# Reading a minibinder interface on a Pseudomonas lipoprotein

How do you grip a surface that mixes exposed loop backbone, charged side chains and patches of hydrophobic surface? Polar groups that give up water need new partners, while the nonpolar patches need a close fit. That is the problem this Pseudomonas lipoprotein poses for an 82-residue helical minibinder. All structures and effects on binding described here are computed, and none has been checked by experiment.

Target sequence: MKTRFSLSSSFLILLSLTGCAENMDAAKHDQPGESALYGSWHVAGVAVSDSGVQALGDDDPSFMGRRLSFSHDQLAWKASTDSTEDVCKGPVFHKLPAMSGAELEPQLHKLGIEKAVRYSVECKSGSWGPFDKETPAFFLAQDGSLALSWYDGGLLKLVRD

Starting binder: GRISPARQLAILLAQREIIRALPPTDSSDRIRDNLLKLRAKLRRPASVEAAEEIRAALERYRPFFGPRESVEAERLAAAMRA

Structure prediction before any mutation:
């Protein structure tokens, strides 16, 4: 009868599973959905409302081609090493209802972005745009198209580098 | 306190012309970005405090302005005094 060796093997297997559980905990809270936001991006479109007081225009040259870097550690513009404005450290994304940011649908349509999932963002430190946790900052379409809502009611289309 | 809609509009239009006149350089991009942030504060709510914040920022940025931005900064200051 070899049942004593089976118990020893089971104990070693359980120790291996303990290591896997630690990895499961780390992945469980941070990864689904928002990992599609991570990467290097540049502005490929700007859509503004027709309010008549907007400072930016559609495809505004001050934003076209500007670069951004998004990771689980940080959201930042790549424009300058001494930029201190919007650097969001430790971003936490919140998925919002489909009606959130409905006033931006005309601008999303201008950018060719349909049926996007809306995310707000909170930063452990720093800031990211004029947003609170109930206002969408990102619009992620199923086809991978991405828009970023920004200051002065501008909606920025982002394309991967 | 709040500012009147007419004064808010005059401030937003003058500031818009300053933002549009700034060249696409790194230093001007930082000024433009900060002015865009200040516009958001004025539009919600249209307070005297937000308008004064814009005026004070324009005085700090004055050394970086060309003639066109300086004319618009004077128009904004006049709108604030009215």

The binder's helix 1 lies against the target loop around Gly52 to Ala55. Helix 2 reaches the same loop, along with the target's Phe63, Arg66, Asp86, Tyr151 and Asp152. Each design is made from, and compared with, the best sequence so far, which I call the baseline.

## The helices facing the Ala55 loop and Asp152

The first design, Arg39Val/Leu58Val, is predicted to diminish binding sharply. In the baseline, binder Arg39 hydrogen-bonds to the target's Val53 backbone, rests against Ala55 and forms a salt bridge with Asp152. Valine has neither the reach nor the charge for this, and the variant cannot be placed reliably on the target. Binder Leu58 has no lasting target contact, so position 39 is the likelier culprit.

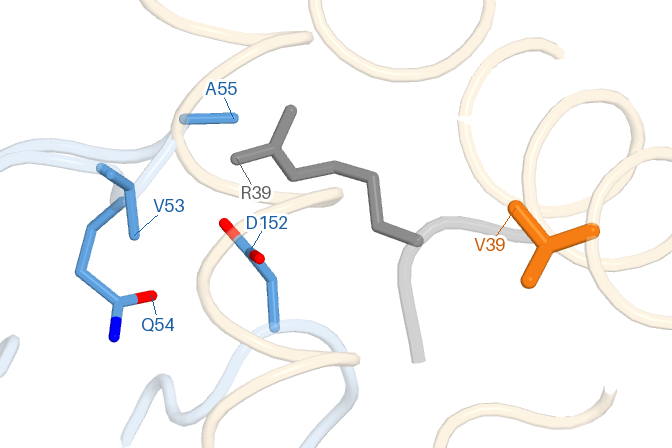
Arg39Val is overlaid on the baseline pose near target Val53, Ala55 and Asp152, with the old side chain gray, the new one orange and target residues blue. In every panel, a dashed line is a polar contact in that particular model; a bond that most other predictions lack is treated as absent in the text.

With Arg20Lys/Arg39Gly, predicted affinity decreases steeply. Binder Arg20 normally hydrogen-bonds to the backbone of target Gln54 and Ala55, and lysine keeps its charge but not its broad, flat array of donors. Glycine removes the Arg39 side chain and tends to loosen helices. No dependable binding mode emerges, and either mutation could be responsible.

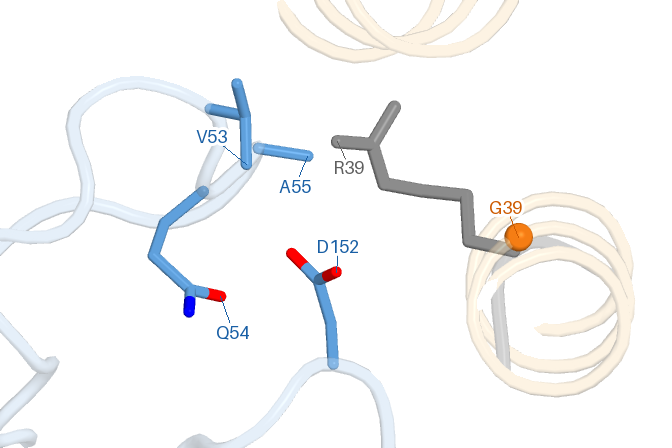
Arg39Gly is overlaid on the baseline pose beside target Val53, Ala55 and Asp152.

Arg16Val/Lys37Phe/Arg43Asn is far inferior by the score. Originally, binder Arg16 hydrogen-bonds to the target's Gly52 backbone, while binder Lys37 and Arg43 pair with target Asp86 and Asp152, respectively. The mutant's placement is uncertain, but stripping positive charge from a face that meets carboxylates is a plausible cause.

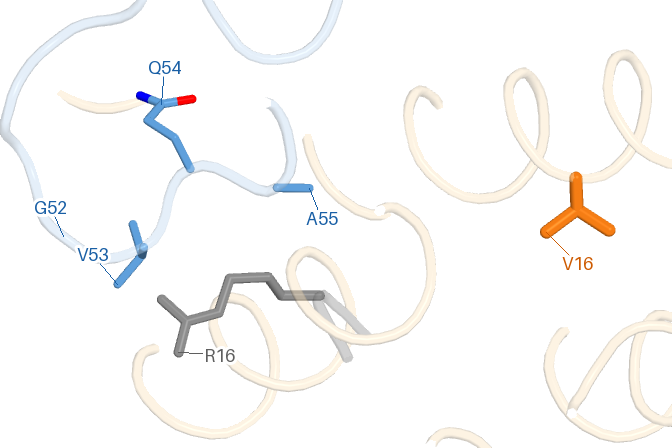
Arg16Val is superimposed on the baseline pose by target Gly52 through Ala55.

## Around the target's acidic loops

Ser27Gln/Lys37Arg is predicted to destabilize the complex severely. Binder Ser27 makes no persistent contact, whereas Lys37 lies against target Glu85 and Tyr151 and pairs with Asp86. Arginine preserves that charge, so the old contacts do not explain why the model finds no convincing fit.

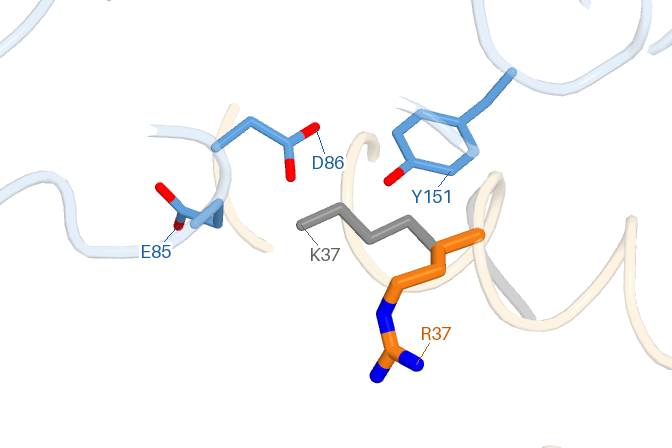
Lys37Arg is overlaid on the baseline pose near target Glu85, Asp86 and Tyr151.

For Arg20Lys/Arg30Gln, the predicted effect is strongly negative. Glutamine cannot keep binder Arg30's salt bridge to target Asp82, and lysine may fit the Gln54 and Ala55 backbone less well than arginine. Both designs containing Arg20Lys lack a reliable pose, though neither isolates it.

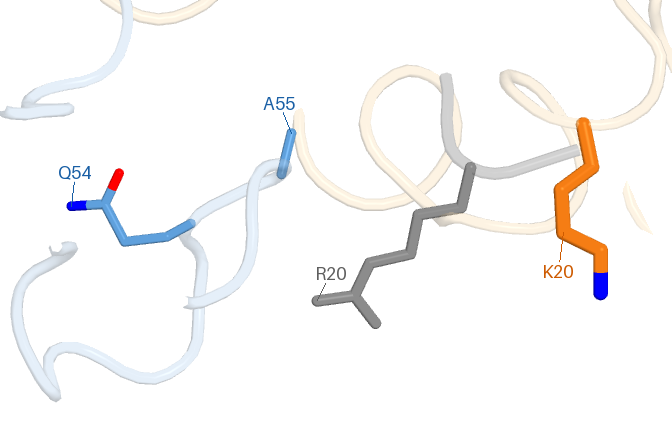
Arg20Lys is superimposed on the baseline pose beside target Gln54 and Ala55.

Arg20Glu/Lys37Pro/Arg43Gln brings a large decrease in predicted affinity. Glutamate cannot donate binder Arg20's hydrogen bonds, and the other mutations remove charges that pair with target Asp86 and Asp152. Proline may also distort helix 2, although there is no trustworthy complex to inspect.

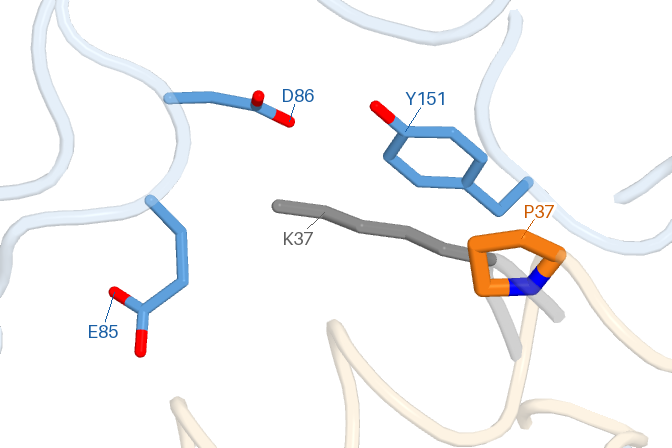
Lys37Pro is overlaid on the baseline pose by target Glu85, Asp86 and Tyr151.

Lys37Ile/Arg39Glu/Arg43Lys is predicted to diminish binding greatly. Target Asp152 ordinarily pairs with binder Arg39 and Arg43, but would now face a like charge and a shorter lysine. Isoleucine also gives up the pairing with target Asp86. Poorer charge matching could explain why the binder's position is unresolved.

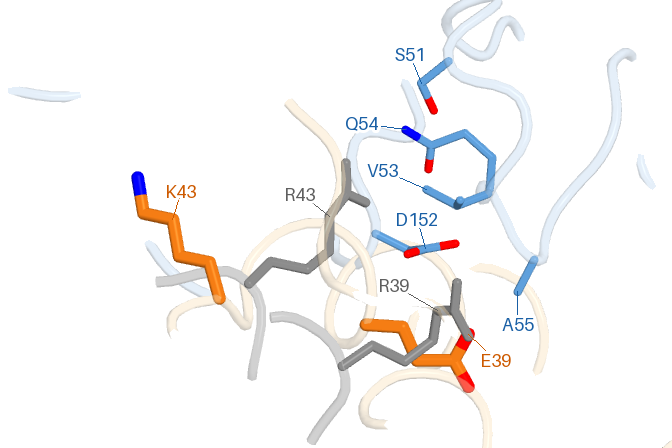
Arg43Lys and Arg39Glu are overlaid on the baseline pose near target Ser51, Val53 and Asp152.

Next, Arg16Tyr/Lys37Gln/Arg39Lys proves far inferior by the score. Lysine retains the charge at binder position 39, yet may be unable to span the target's Val53 backbone and Asp152 as arginine does. The mutations at 16 and 37 also threaten the bonds to target Gly52 and Asp86, and without a credible pose these causes cannot be separated.

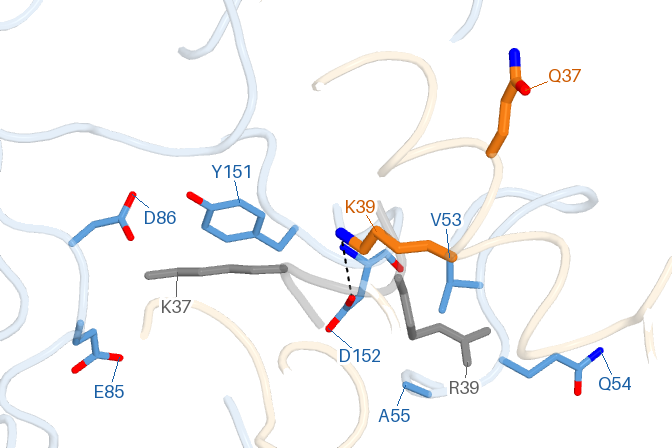
Arg39Lys and Lys37Gln are shown with target Val53, Asp86, Tyr151 and Asp152.

The predicted effect of Arg30Lys/Leu36Val/Arg39Ser is heavily negative. Binder Leu36 nestles against target Leu56, Phe63 and Asp152, where the shorter valine could leave a gap. Serine cannot supply Arg39's salt bridge, and Lys30 may meet target Asp82 differently. The new contacts cannot be assigned with confidence.

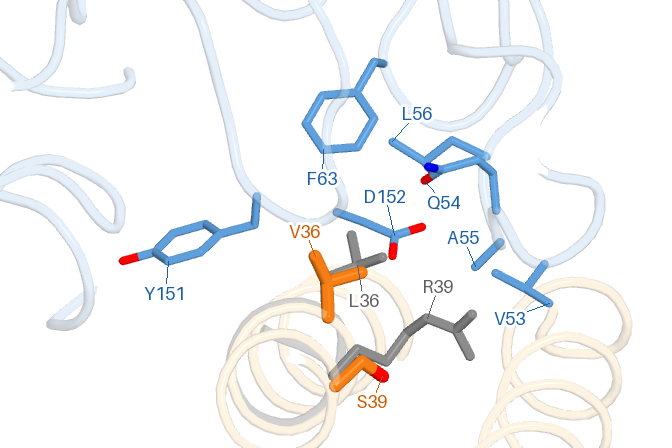
Leu36Val and Arg39Ser are superimposed on the baseline pose by target Leu56, Phe63 and Asp152.

## Contacts around the target's Tyr151 and Ser62

With Lys37Arg/Ala40Thr, predicted affinity increases, and this design becomes the baseline. Binder Arg37 keeps lysine's contacts with target Glu85, Asp86 and Tyr151. Where Ala40 had no steady partner, Thr40 leans on Tyr151 and hydrogen-bonds to the Asp152 backbone. Threonine's methyl and hydroxyl groups suit an aromatic ring next to exposed backbone. Since Lys37Arg fared badly alongside Ser27Gln, Thr40 is the more tempting explanation, but it is not tested alone.

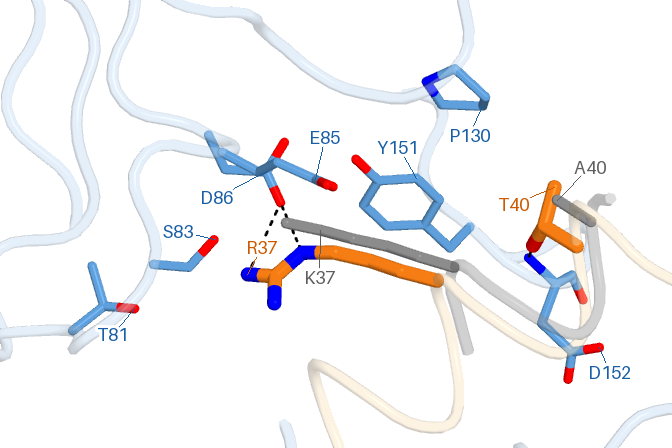
Lys37Arg and Ala40Thr are shown with target Glu85, Asp86, Tyr151 and Asp152.

On that background, Arg20Tyr/Arg32Phe/Arg43Lys is predicted to destabilize the complex greatly. In the baseline, binder Arg20 holds the target's Gln54 and Ala55 backbone, Arg32 touches Ser62, and Arg43 bonds to Ser51 and Asp152. Rigid aromatics and a shorter cation may serve these polar partners poorly. No well-defined pose results, and the baseline stands.

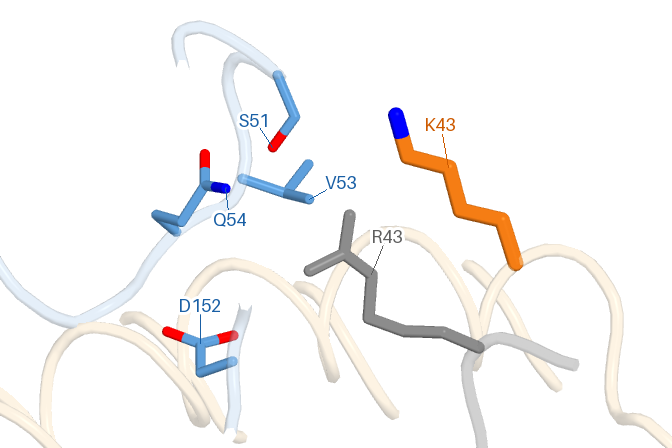
Arg43Lys is overlaid on the baseline pose near target Ser51, Gln54 and Asp152.

## The binder's loops and helix 4

Pro24Ile/Glu69Gln/Glu72Leu is predicted to boost binding substantially, and all three mutations are carried forward. Binder Pro24, in the loop after helix 1, had no stable target contact, but Ile24 settles against target Pro61 and Ser62. A branched hydrocarbon is a natural partner for a proline ring. Nearby, binder Asp26 now touches target Ala79, and binder Asp29 gains a salt bridge to target Arg66.

This wider footprint may account for the gain. Positions 69 and 72 in helix 4 stay off the interface, but removing their negative charges could contribute indirectly.

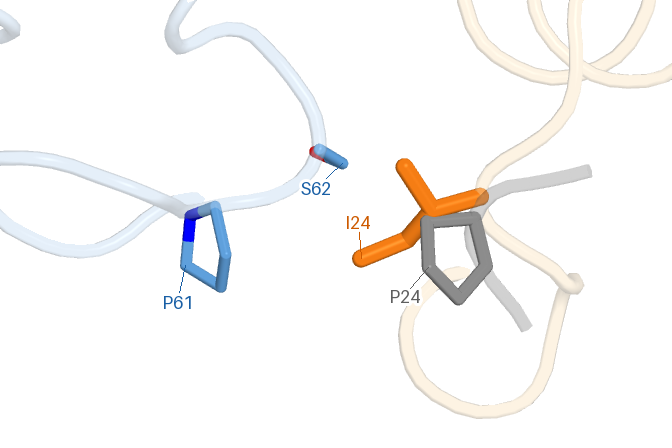
Pro24Ile is shown beside target Pro61 and Ser62.

Ser4Pro/Val71Glu/Ala77Glu is inferior by the score and is set aside. None of these binder positions engages the target, before or after. Elsewhere, binder Asp26 loses its contact with target Ala79, while binder Arg16 and Thr40 pick up packing against Gln54 and Tyr151, respectively. These mixed shifts do not clearly explain the decline.

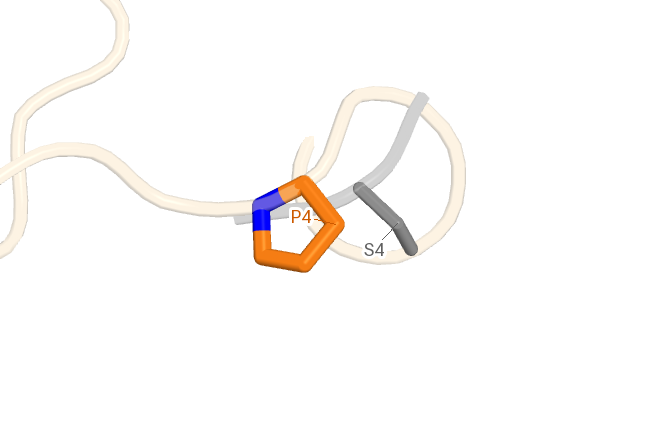
Ser4Pro is shown with no target residue close enough to draw.

With Arg39Val/Arg75Ala/Ala77Glu, predicted affinity decreases drastically. The helix 4 positions have no regular target partners in the baseline, while valine again forfeits Arg39's bonds to target Val53 and Asp152. The model no longer settles on a binding mode, suggesting that even the wider interface depends on this arginine.

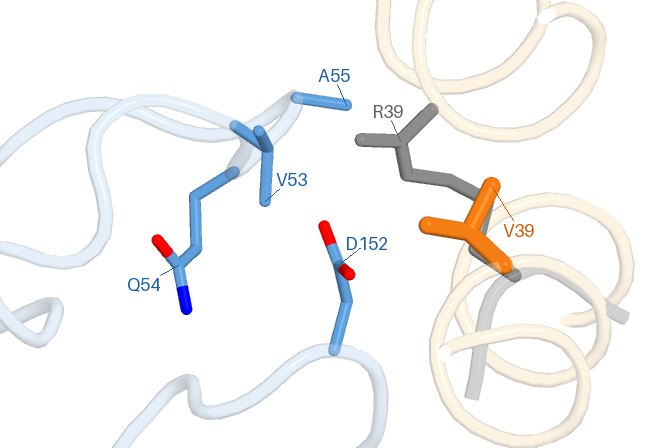
Arg39Val is superimposed on the baseline pose near target Val53, Ala55 and Asp152.

Ser47Thr/Val71Glu leaves predicted affinity essentially unchanged, so the baseline stays. Neither the loop position nor the helix 4 position makes a sustained target contact with either side chain. This hints that Val71Glu alone is not behind the decline of Ser4Pro/Val71Glu/Ala77Glu.

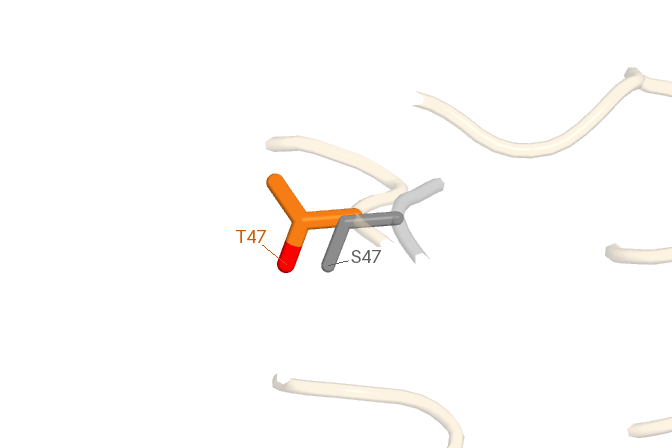
Ser47Thr is shown with no target residue within drawing range.

## The interface as a whole

The best design overall is Pro24Ile/Lys37Arg/Ala40Thr/Glu69Gln/Glu72Leu. It is far superior to the start by the score, and its interface is predicted with confidence.

Final binder: GRISPARQLAILLAQREIIRALPITDSSDRIRDNLLRLRTKLRRPASVEAAEEIRAALERYRPFFGPRQSVLAERLAAAMRA

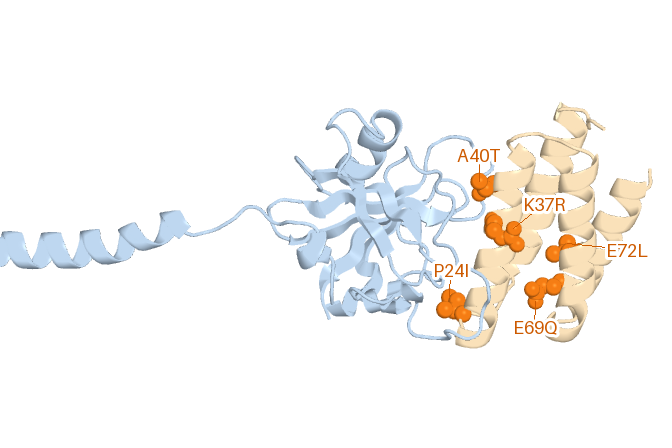
The final complex shows the target in pale blue and the binder in pale orange, with mutated side chains as orange spheres.

The predictions favor arginines that reach the target's exposed backbone and Asp152. Binder Arg39 has the strongest case, since every design replacing it fares far worse. The same holds for Arg16, Arg20 and Arg43 in fewer designs, and all of this evidence comes from combined mutations.

Around them, the models favor leucine at 36 against target Leu56 and Phe63, a long cation at 37 beside Tyr151, and threonine at 40 for the Asp152 backbone. They also favor isoleucine at 24 against target Pro61, and aspartates at 29 and 33 opposite target Arg66.

By these predictions, avoid shortening the interface arginines or reversing their charge, assuming lysine can stand in for them, or putting glycine or proline into the contact face of helix 2. The more promising route is to preserve that polar network and add contacts at its edges.